# Fitting a minibinder to a Companilactobacillus hydrolase

How do you grip a surface that mixes aromatic rings, bare backbone and charge? This site on a hydrolase from Companilactobacillus presents a tryptophan and several histidines on loops, a glycine-rich stretch with few side chains to hold, and acidic and basic residues all around. A binder has to cover the greasy parts while giving the polar ones suitable partners.

Target sequence: MKKAIIYVHGKGGSALEAERFKKNCPGFEMIGVDYREYLPWVVEKQVRDTYEKLTSKYDQIFLLANSIGVYFSMLALQDMPIKKALFISPILDMEKSITDTLEENNLTEADLRDQQEITLGRKTLSWKYLQFVREHPINWQIETEILYGQKDDHTSNEVLNDFVGNHNAHVTIMENGEHWFHTKEQLTFLDNWMKKTVES

Starting minibinder, 86 residues: SDDDDDEDLSDILNFFLIRLSAISSSSSSSSSFFADDEDDEEFDEELSEVEALAEALRRKGGKISDEDLDEFTEMMSKFAKKYGLI

Here is the predicted structure of the unmutated complex.
């Protein structure tokens, strides 16, 4: 049986992260999606194209995704026969993530609509992006394992619990975990979680 | 053992080097060709500092101590959080 796992990185990451994570999934070919532009209509196509290239080569296709890569993956793959998904620090409610960012910067949706794009330092908010998110609802039915850091400040416990309660999902919480698992302790936890859950 | 510790430290450093490479290659200033915006200057300076420490640790190789890695981890974490790269 030939098994593949698609890796969809988060902000600040890259497809090369698959090279480090593949040691946790023996028996899988891990293929990182090399996307550089954080637009859902662009990344959705790249993720879907990667999936389609793999269907003729592999008997089972799994998903590993991090942060915003979770949103892009759900958008792209919700209707595909993915065997199982592993989500690290997922962004589960992209609309809320955008509207919370507006509120944190004392901006309204009308401000974003009128200006179309608002630059906040090195981040750009886009009306087209927000409209796209609202116009493309996600219906995720794939068996999902979630790794969530107790100190994660990107996805609230409320959003996480709502997702888990309404989907085929199970969550593992690391007490000192953050949104970005990056310390020695956090990476050890992440690696062990991945090894345990990929074929559980 | 000491050999296992060295492998762990090299693995963790490699994890950060991969992340740093991604940040460096995707770092496109939002500034125009006229703009030398203060945020971009600060970003470039801080990125250069992180890159310099990463290179110094890479040259150490198997001589990297836990203290070296902790220092880099803290610097990298602060940088990534400050600029929303996580």
């Amino acid at each position: 049986m030939k098994k593949a796992i698609i890796y969809v990185h988060g902000k600040g990451g890259s497809a090369l992260e698959a090279e480090r994570f593949k040691k946790n999934c023996p028996g899988f070919e891990m293929i990182g999606v090399d996307y550089r532009e954080y637009l859902p209509w662009v990344v959705e196509k790249q993720v879907r194209d990667t999936y389609e290239k793999l269907t003729s080569k592999y008997d089972q296709i799994f998903l590993l995704a991090n942060s915003i890569g979770v949103y892009f993956s759900m958008l792209a793959l919700q209707d595909m026969p993915i065997k199982k998904a592993l989500f690290i620090s997922p962004i589960l409610d992209m609309e809320k993530s955008i509207t919370d960012t507006l509120e944190e910067n004392n901006l309204t949706e009308a401000d974003l609509r009128d200006q179309q794009e608002i630059t906040l330092g090195r981040k750009t908010l886009s009306w087209k992006y927000l409209q796209f998110v609202r116009e493309h609802p996600i219906n995720w039915q794939i068996e999902t394992e979630i790794l969530y850091g107790q100190k994660d400040d990107h996805t609230s416990n409320e959003v996480l619990n709502d997702f888990v309660g309404n989907h085929n999902a199970h969550v593992t919480i690391m007490e000192n975990g953050e949104h970005w698992f990056h310390t020695k302790e956090q990476l050890t936890f992440l690696d062990n979680w991945m090894k345990k859950t990929v074929e559980s | 053992s000491d050999d296992d510790d060295d492998e762990d430290l090299s693995d963790i450093l490699n994890f950060f080097l991969i992340r740093l490479s991604a940040i460096s290659s995707s770092s496109s200033s939002s500034s125009s060709f006229f703009a030398d915006d203060e945020d971009d200057e600060e970003f470039d300076e801080e990125l250069s500092e992180v890159e310099a420490l990463a290179e110094a640790l890479r040259r150490k190789g198997g001589k990297i101590s836990d203290e070296d890695l902790d220092e880099f981890t803290e610097m990298m974490s602060k940088f990534a959080k400050k600029y929303g790269l996580i």

All structures and binding effects here come from computation, and none is an experimental finding.

In the starting model, the binder's first helix lays F15, F16 and R19 against the target's W180, and its third helix adds M76 and A80. Binder residues D11, D40 and K81 form salt bridges. Each variant is made from the running best, initially this design, and compared with it.

## F16I, R19N and D40E

What do these replacements do to binding?

Result: Predicted binding suffers badly, and the running best stands.

The variant has no reliable pose, so only the old contacts can guide us. Binder F16 lay against the target's W180 and H182, R19 linked the target's G12 backbone, E17 and W180, and D40 paired with target R122. Losing a ring and a long cation together plausibly undermines the first helix's hold, though no single replacement can be blamed.

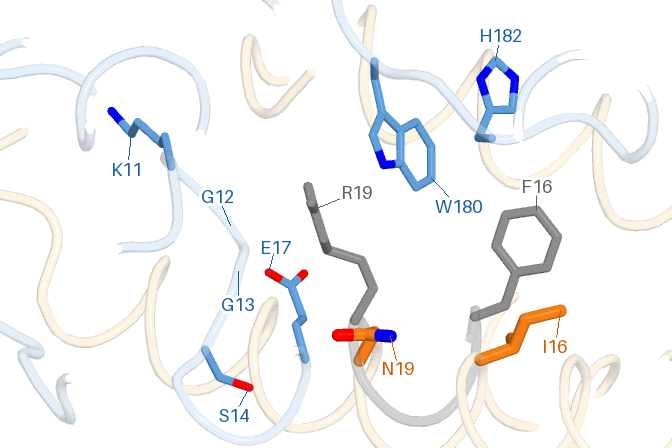
R19N and F16I overlaid on the earlier pose near target G12, E17, W180 and H182, with old side chains gray, new ones orange and target residues blue. In every panel, a dashed line is a polar contact in that particular model; only those that persist from model to model count as bonds in the text.

## D11E

How does D11E affect the bound state?

Result: The modelled bound state is destabilised, so the aspartate stays.

On the first helix, D11 forms salt bridges with the target's R20 and K23. Glutamate has the same charge but hardly reaches either, and binder F15 loses its packing on target W180 and H182. The extra methylene seems to misplace the carboxylate.

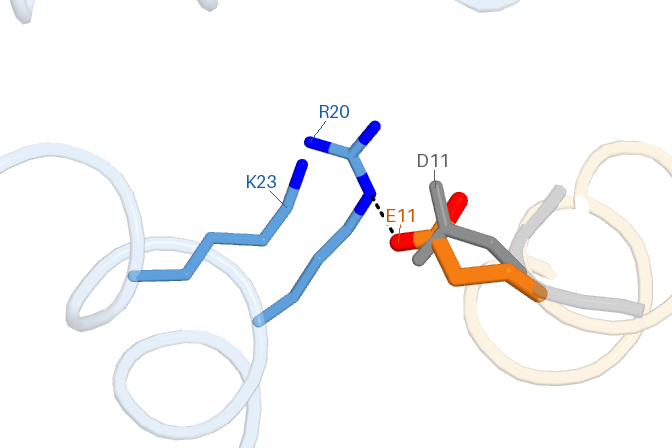
D11E beside target R20 and K23.

## D8S, A22D and S30V

If the running best acquires these replacements, which way does binding move?

Result: Sharply downward, by prediction, and none is kept.

In the first helix, serine gives up most of D8's contact with target K184, while D22 trades alanine's packing on target G13 for a hydrogen bond to S14. The binder's loop residue V30 only grazes target R122. Binder D66 gains a salt bridge to K184, but F15 loses target W180 and H182, and I18 loses target E17. The new polar contacts apparently cannot repay the lost packing.

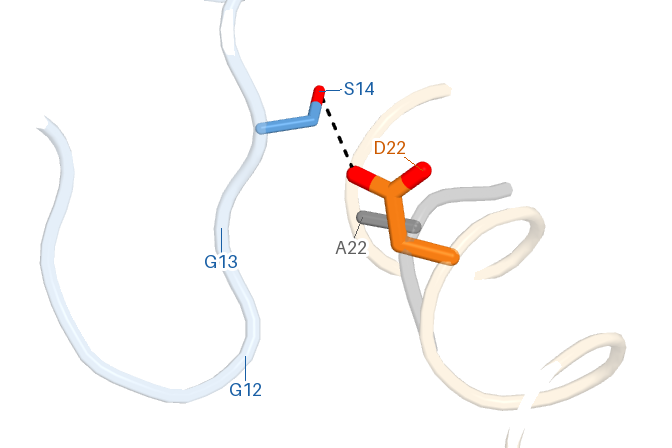
A22D beside target G12, G13 and S14.

## M76H

True or false: M76H would impair recognition of the target?

Result: True, predicted recognition is severely impaired. Methionine stays.

Both side chains rest on the target's W180 from the third helix, but with histidine, neighbouring binder S77 stops packing on target H182. A flexible, nonpolar methionine may fit the indole better than a rigid, polar ring, although the contacts hardly account for so large a drop.

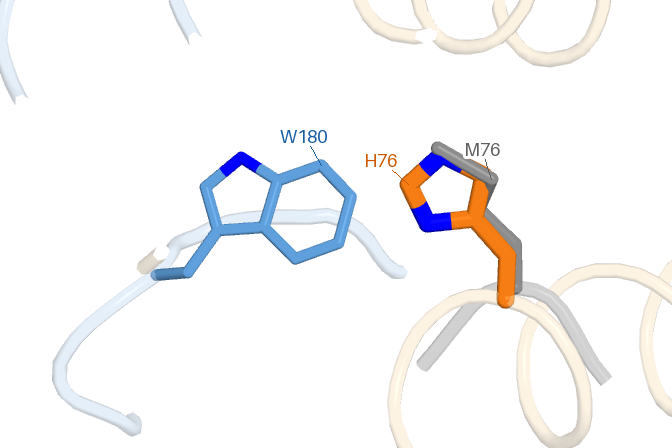
M76H beside target W180.

## I86L

What is the effect of I86L on binding?

Result: Binding is predicted to suffer, and the variant is dropped.

The binder's last residue, I86, lies against target H154 and W180. Leucine keeps only W180. Elsewhere, binder F15 loses target W180 and H182, and S77 loses its hydrogen bond to H182. Those wider losses may be the real cost of shifting one branch point.

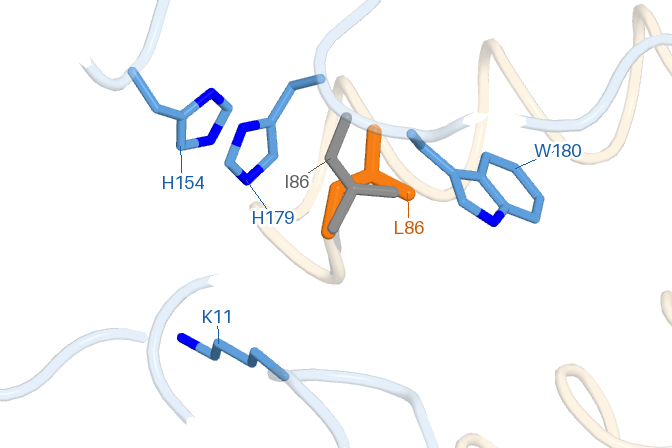
I86L near target H154, H179 and W180.

## D8N, F15Q and R19N

What is their impact on the bound state?

Result: The bound state is greatly destabilised in the model, leaving the running best unchanged.

No dependable pose emerges. These first-helix replacements remove the acid beside target K184, the ring covering target R20, W180, H182 and L187, and the arginine reaching target E17. Neutral amides probably supply neither the nonpolar surface nor the charge needed, but their effects cannot be separated.

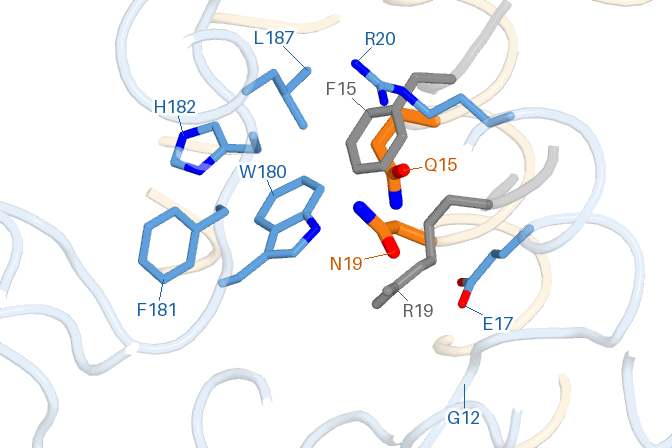
R19N and F15Q near target G12, E17, R20, W180, H182 and L187.

## S77Q, L85Q and I86W

Suppose the running best takes these on: where does binding go?

Result: Most likely far down, so they are discarded.

On the third helix, Q77 keeps serine's contacts with target H182 and adds a hydrogen bond to E178. In the tail, Q85 only brushes target K11 and G12, as leucine did. W86 retains isoleucine's partners, adds packing on target H179, and hydrogen-bonds to H154 and, backbone to backbone, K11. The richer contacts do not explain the outcome.

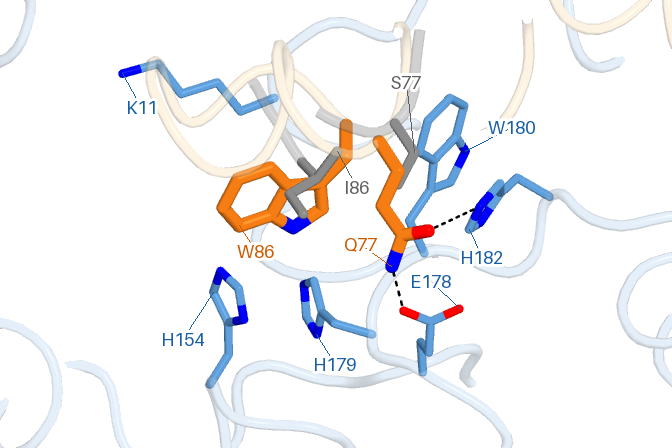
I86W and S77Q near target K11, H154, E178, H179, W180 and H182.

## I86E

Is it true that I86E would impair recognition?

Result: Not true, recognition is predicted to improve. This variant becomes the running best.

Glutamate keeps the tail on target W180, and binder L85 now settles against target G12. Yet E86 loses isoleucine's packing on target H154 and brings a negative charge near target D153. A polar residue may suit the chain's end, but the contacts offer no clear reason for the gain.

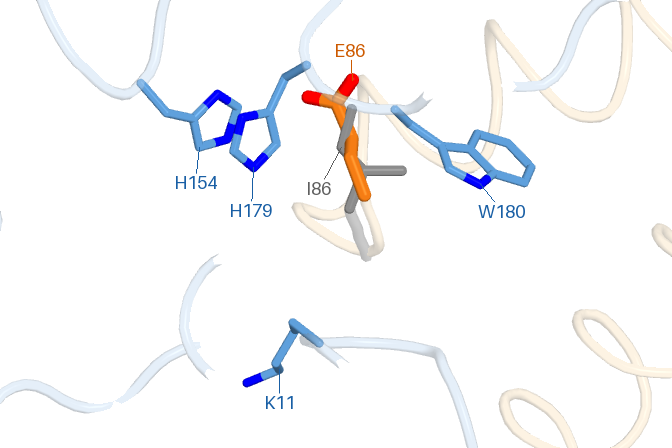
I86E near target K11, H154, H179 and W180.

## F15Y, S29R and D40E

How would you describe their effect on binding?

Result: Predicted binding is essentially unaltered, and they are not carried forward.

Binder Y15 keeps target R20, W180 and L187, exchanges H182 for E17 and F21, and hydrogen-bonds to W180. In the binder's loop, R29 reaches target R36 where serine had no steady partner, and E40 preserves the salt bridge to target R122. Binder R19 also gains a hydrogen bond to the target's K11 backbone. Together these bring no clear benefit.

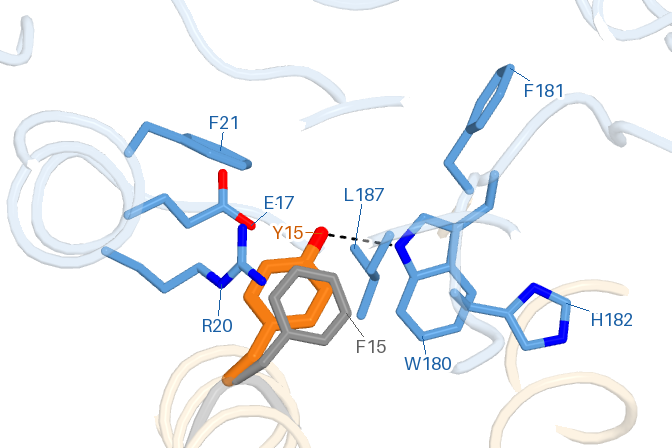
F15Y among target E17, R20, F21, W180, H182 and L187.

## T73E

What happens to the bound state with T73E?

Result: It is predicted to be destabilised, so threonine remains.

Either residue packs on target T183 from the third helix. With glutamate, binder D8 gains packing and a salt bridge with target K184, but S77 loses its hydrogen bond to target H182. The longer, charged side chain may disturb how this helix sits.

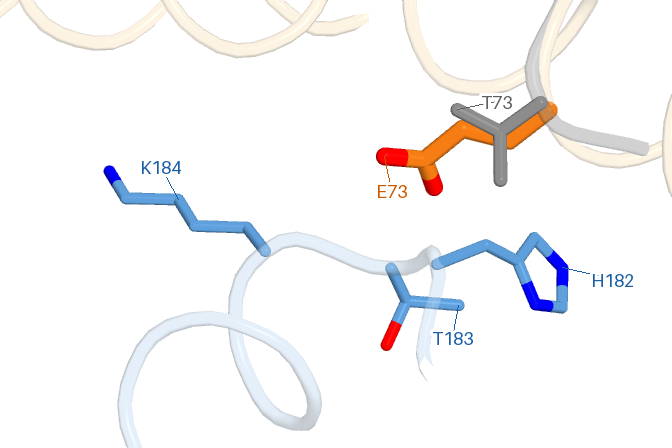
T73E near target H182, T183 and K184.

## D5N

Were the running best to acquire D5N, which way would binding move?

Result: Probably nowhere. The prediction stays flat, and D5 is retained.

Near the start of the first helix, aspartate has no steady target contact in this model, and asparagine merely skims target K184. The charge here appears dispensable.

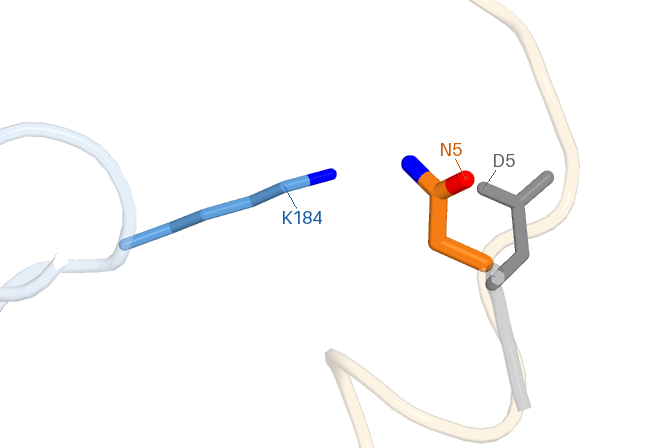
D5N near target K184.

## F15M, S31G and D40E

True or false: these replacements would impair recognition?

Result: True, modelled recognition is impaired, and the running best holds.

Binder M15 touches target R20 and F21 but gives up W180, H182 and L187. Loop position 31 has no lasting contact either way. E40 loses the salt bridge to target R122, which binder F34 now contacts, and A22 leaves target G13. The missing ring is a plausible cause, though it is not isolated.

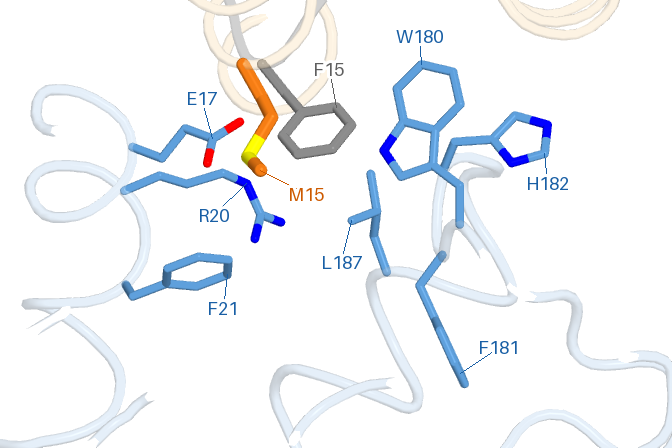
F15M near target R20, F21, W180, H182 and L187.

## F15I, R19L and A22D

What effect do these have on binding?

Result: Computed binding suffers heavily, and none is adopted.

The model cannot place this variant with confidence. The first helix loses its broad ring at 15, the arginine that pairs with target E17, and the small alanine against target G13. Leucine can offer neither a salt bridge nor side-chain hydrogen bonds. Every variant replacing R19 has lost its pose, though always with other replacements present.

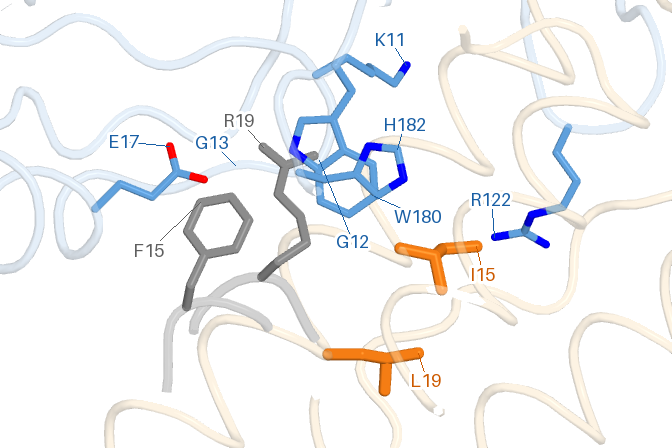
R19L and F15I overlaid on the earlier pose near target G12, G13, E17, W180 and H182.

## D40E

How does D40E alone affect the bound state?

Result: The predicted bound state is about as stable as before, so D40 stays.

From the second helix, either acid forms a salt bridge with target R122. Unlike binder position 11, this one tolerates the extra length, perhaps because its partner is a flexible arginine on a loop.

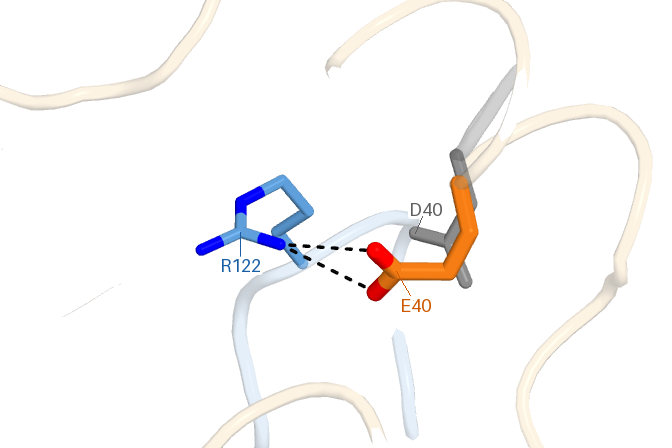
D40E beside target R122.

## D39G

If the running best picks up D39G, where does binding head?

Result: It is expected to stay level, and the replacement is left out.

On the second helix, D39 makes only glancing contact with target G121, and glycine makes no steady contact. There seems to be little to lose here.

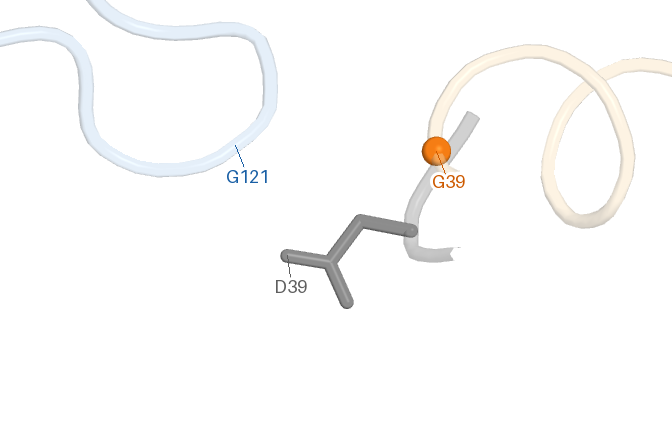
D39G near target G121.

## F15Y, F16H and S29R

Would this combination impair recognition of the target?

Result: No, predicted recognition improves, and this variant becomes the running best.

Binder Y15 again trades target H182 for E17 and F21 and hydrogen-bonds to W180. H16 keeps phenylalanine's packing on target W180 and H182 and adds a hydrogen bond to the H182 backbone. R29, like serine, has no steady partner. Elsewhere, binder D8 gains target K184, R19 the K11 backbone, and E86 H179, while T73 leaves T183.

F15Y and S29R were neutral alongside D40E, which suggests that H16 matters, perhaps as a ring that can also hydrogen-bond. It is never tested alone, so the credit belongs to the combination.

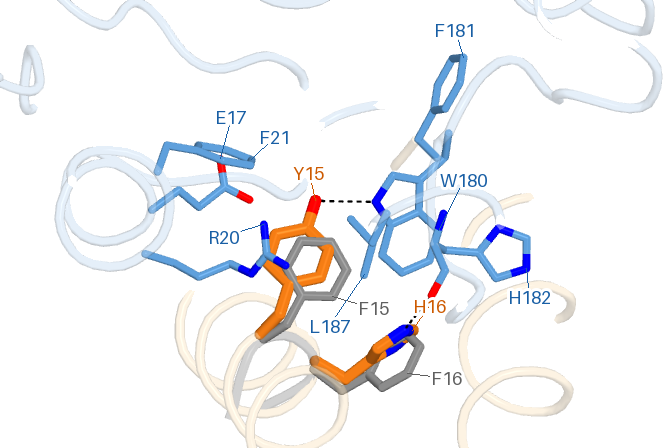
F15Y and F16H among target E17, R20, F21, W180, H182 and L187.

## The final design

The best design overall carries F15Y, F16H, S29R and I86E. It is predicted to bind better than the start, with a confidently modelled interface.

Final sequence: SDDDDDEDLSDILNYHLIRLSAISSSSSRSSSFFADDEDDEEFDEELSEVEALAEALRRKGGKISDEDLDEFTEMMSKFAKKYGLE

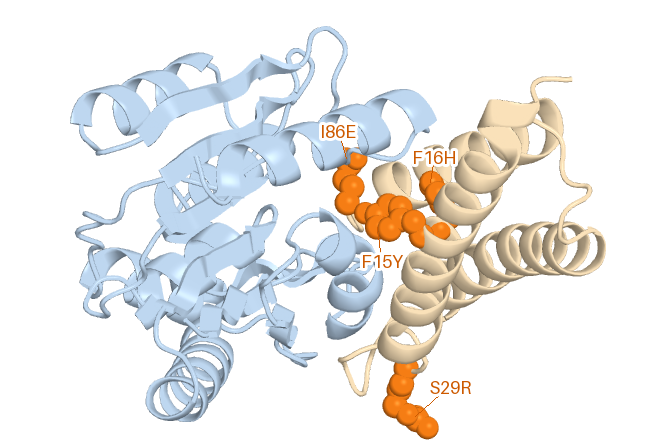
The final complex, with the target pale blue, the binder pale orange and side chains that differ from the start as orange spheres.

## What this target wants

The predictions favor a binder built around the target's W180 and H182. They favor rings at binder positions 15 and 16, with tyrosine and histidine together adding hydrogen bonds to the packing. Arginine at 19 links the target's glycine-rich loop, E17 and W180, while a small alanine at 22 fits against G13. On the third helix, they favor methionine at 76, threonine at 73, and keeping S77's hydrogen bond to H182.

Around this core, the models prefer aspartate at binder position 11 for target R20 and K23, accept either acid at 40 for R122, and favor glutamate over isoleucine or leucine at 86. Binder positions 5 and 39 appear tolerant.

The changes to avoid are histidine at 76 and glutamate at 11 or 73. Removing the ring at 15, replacing R19 or putting aspartate at 22 also looks risky, though that evidence comes only from combined replacements.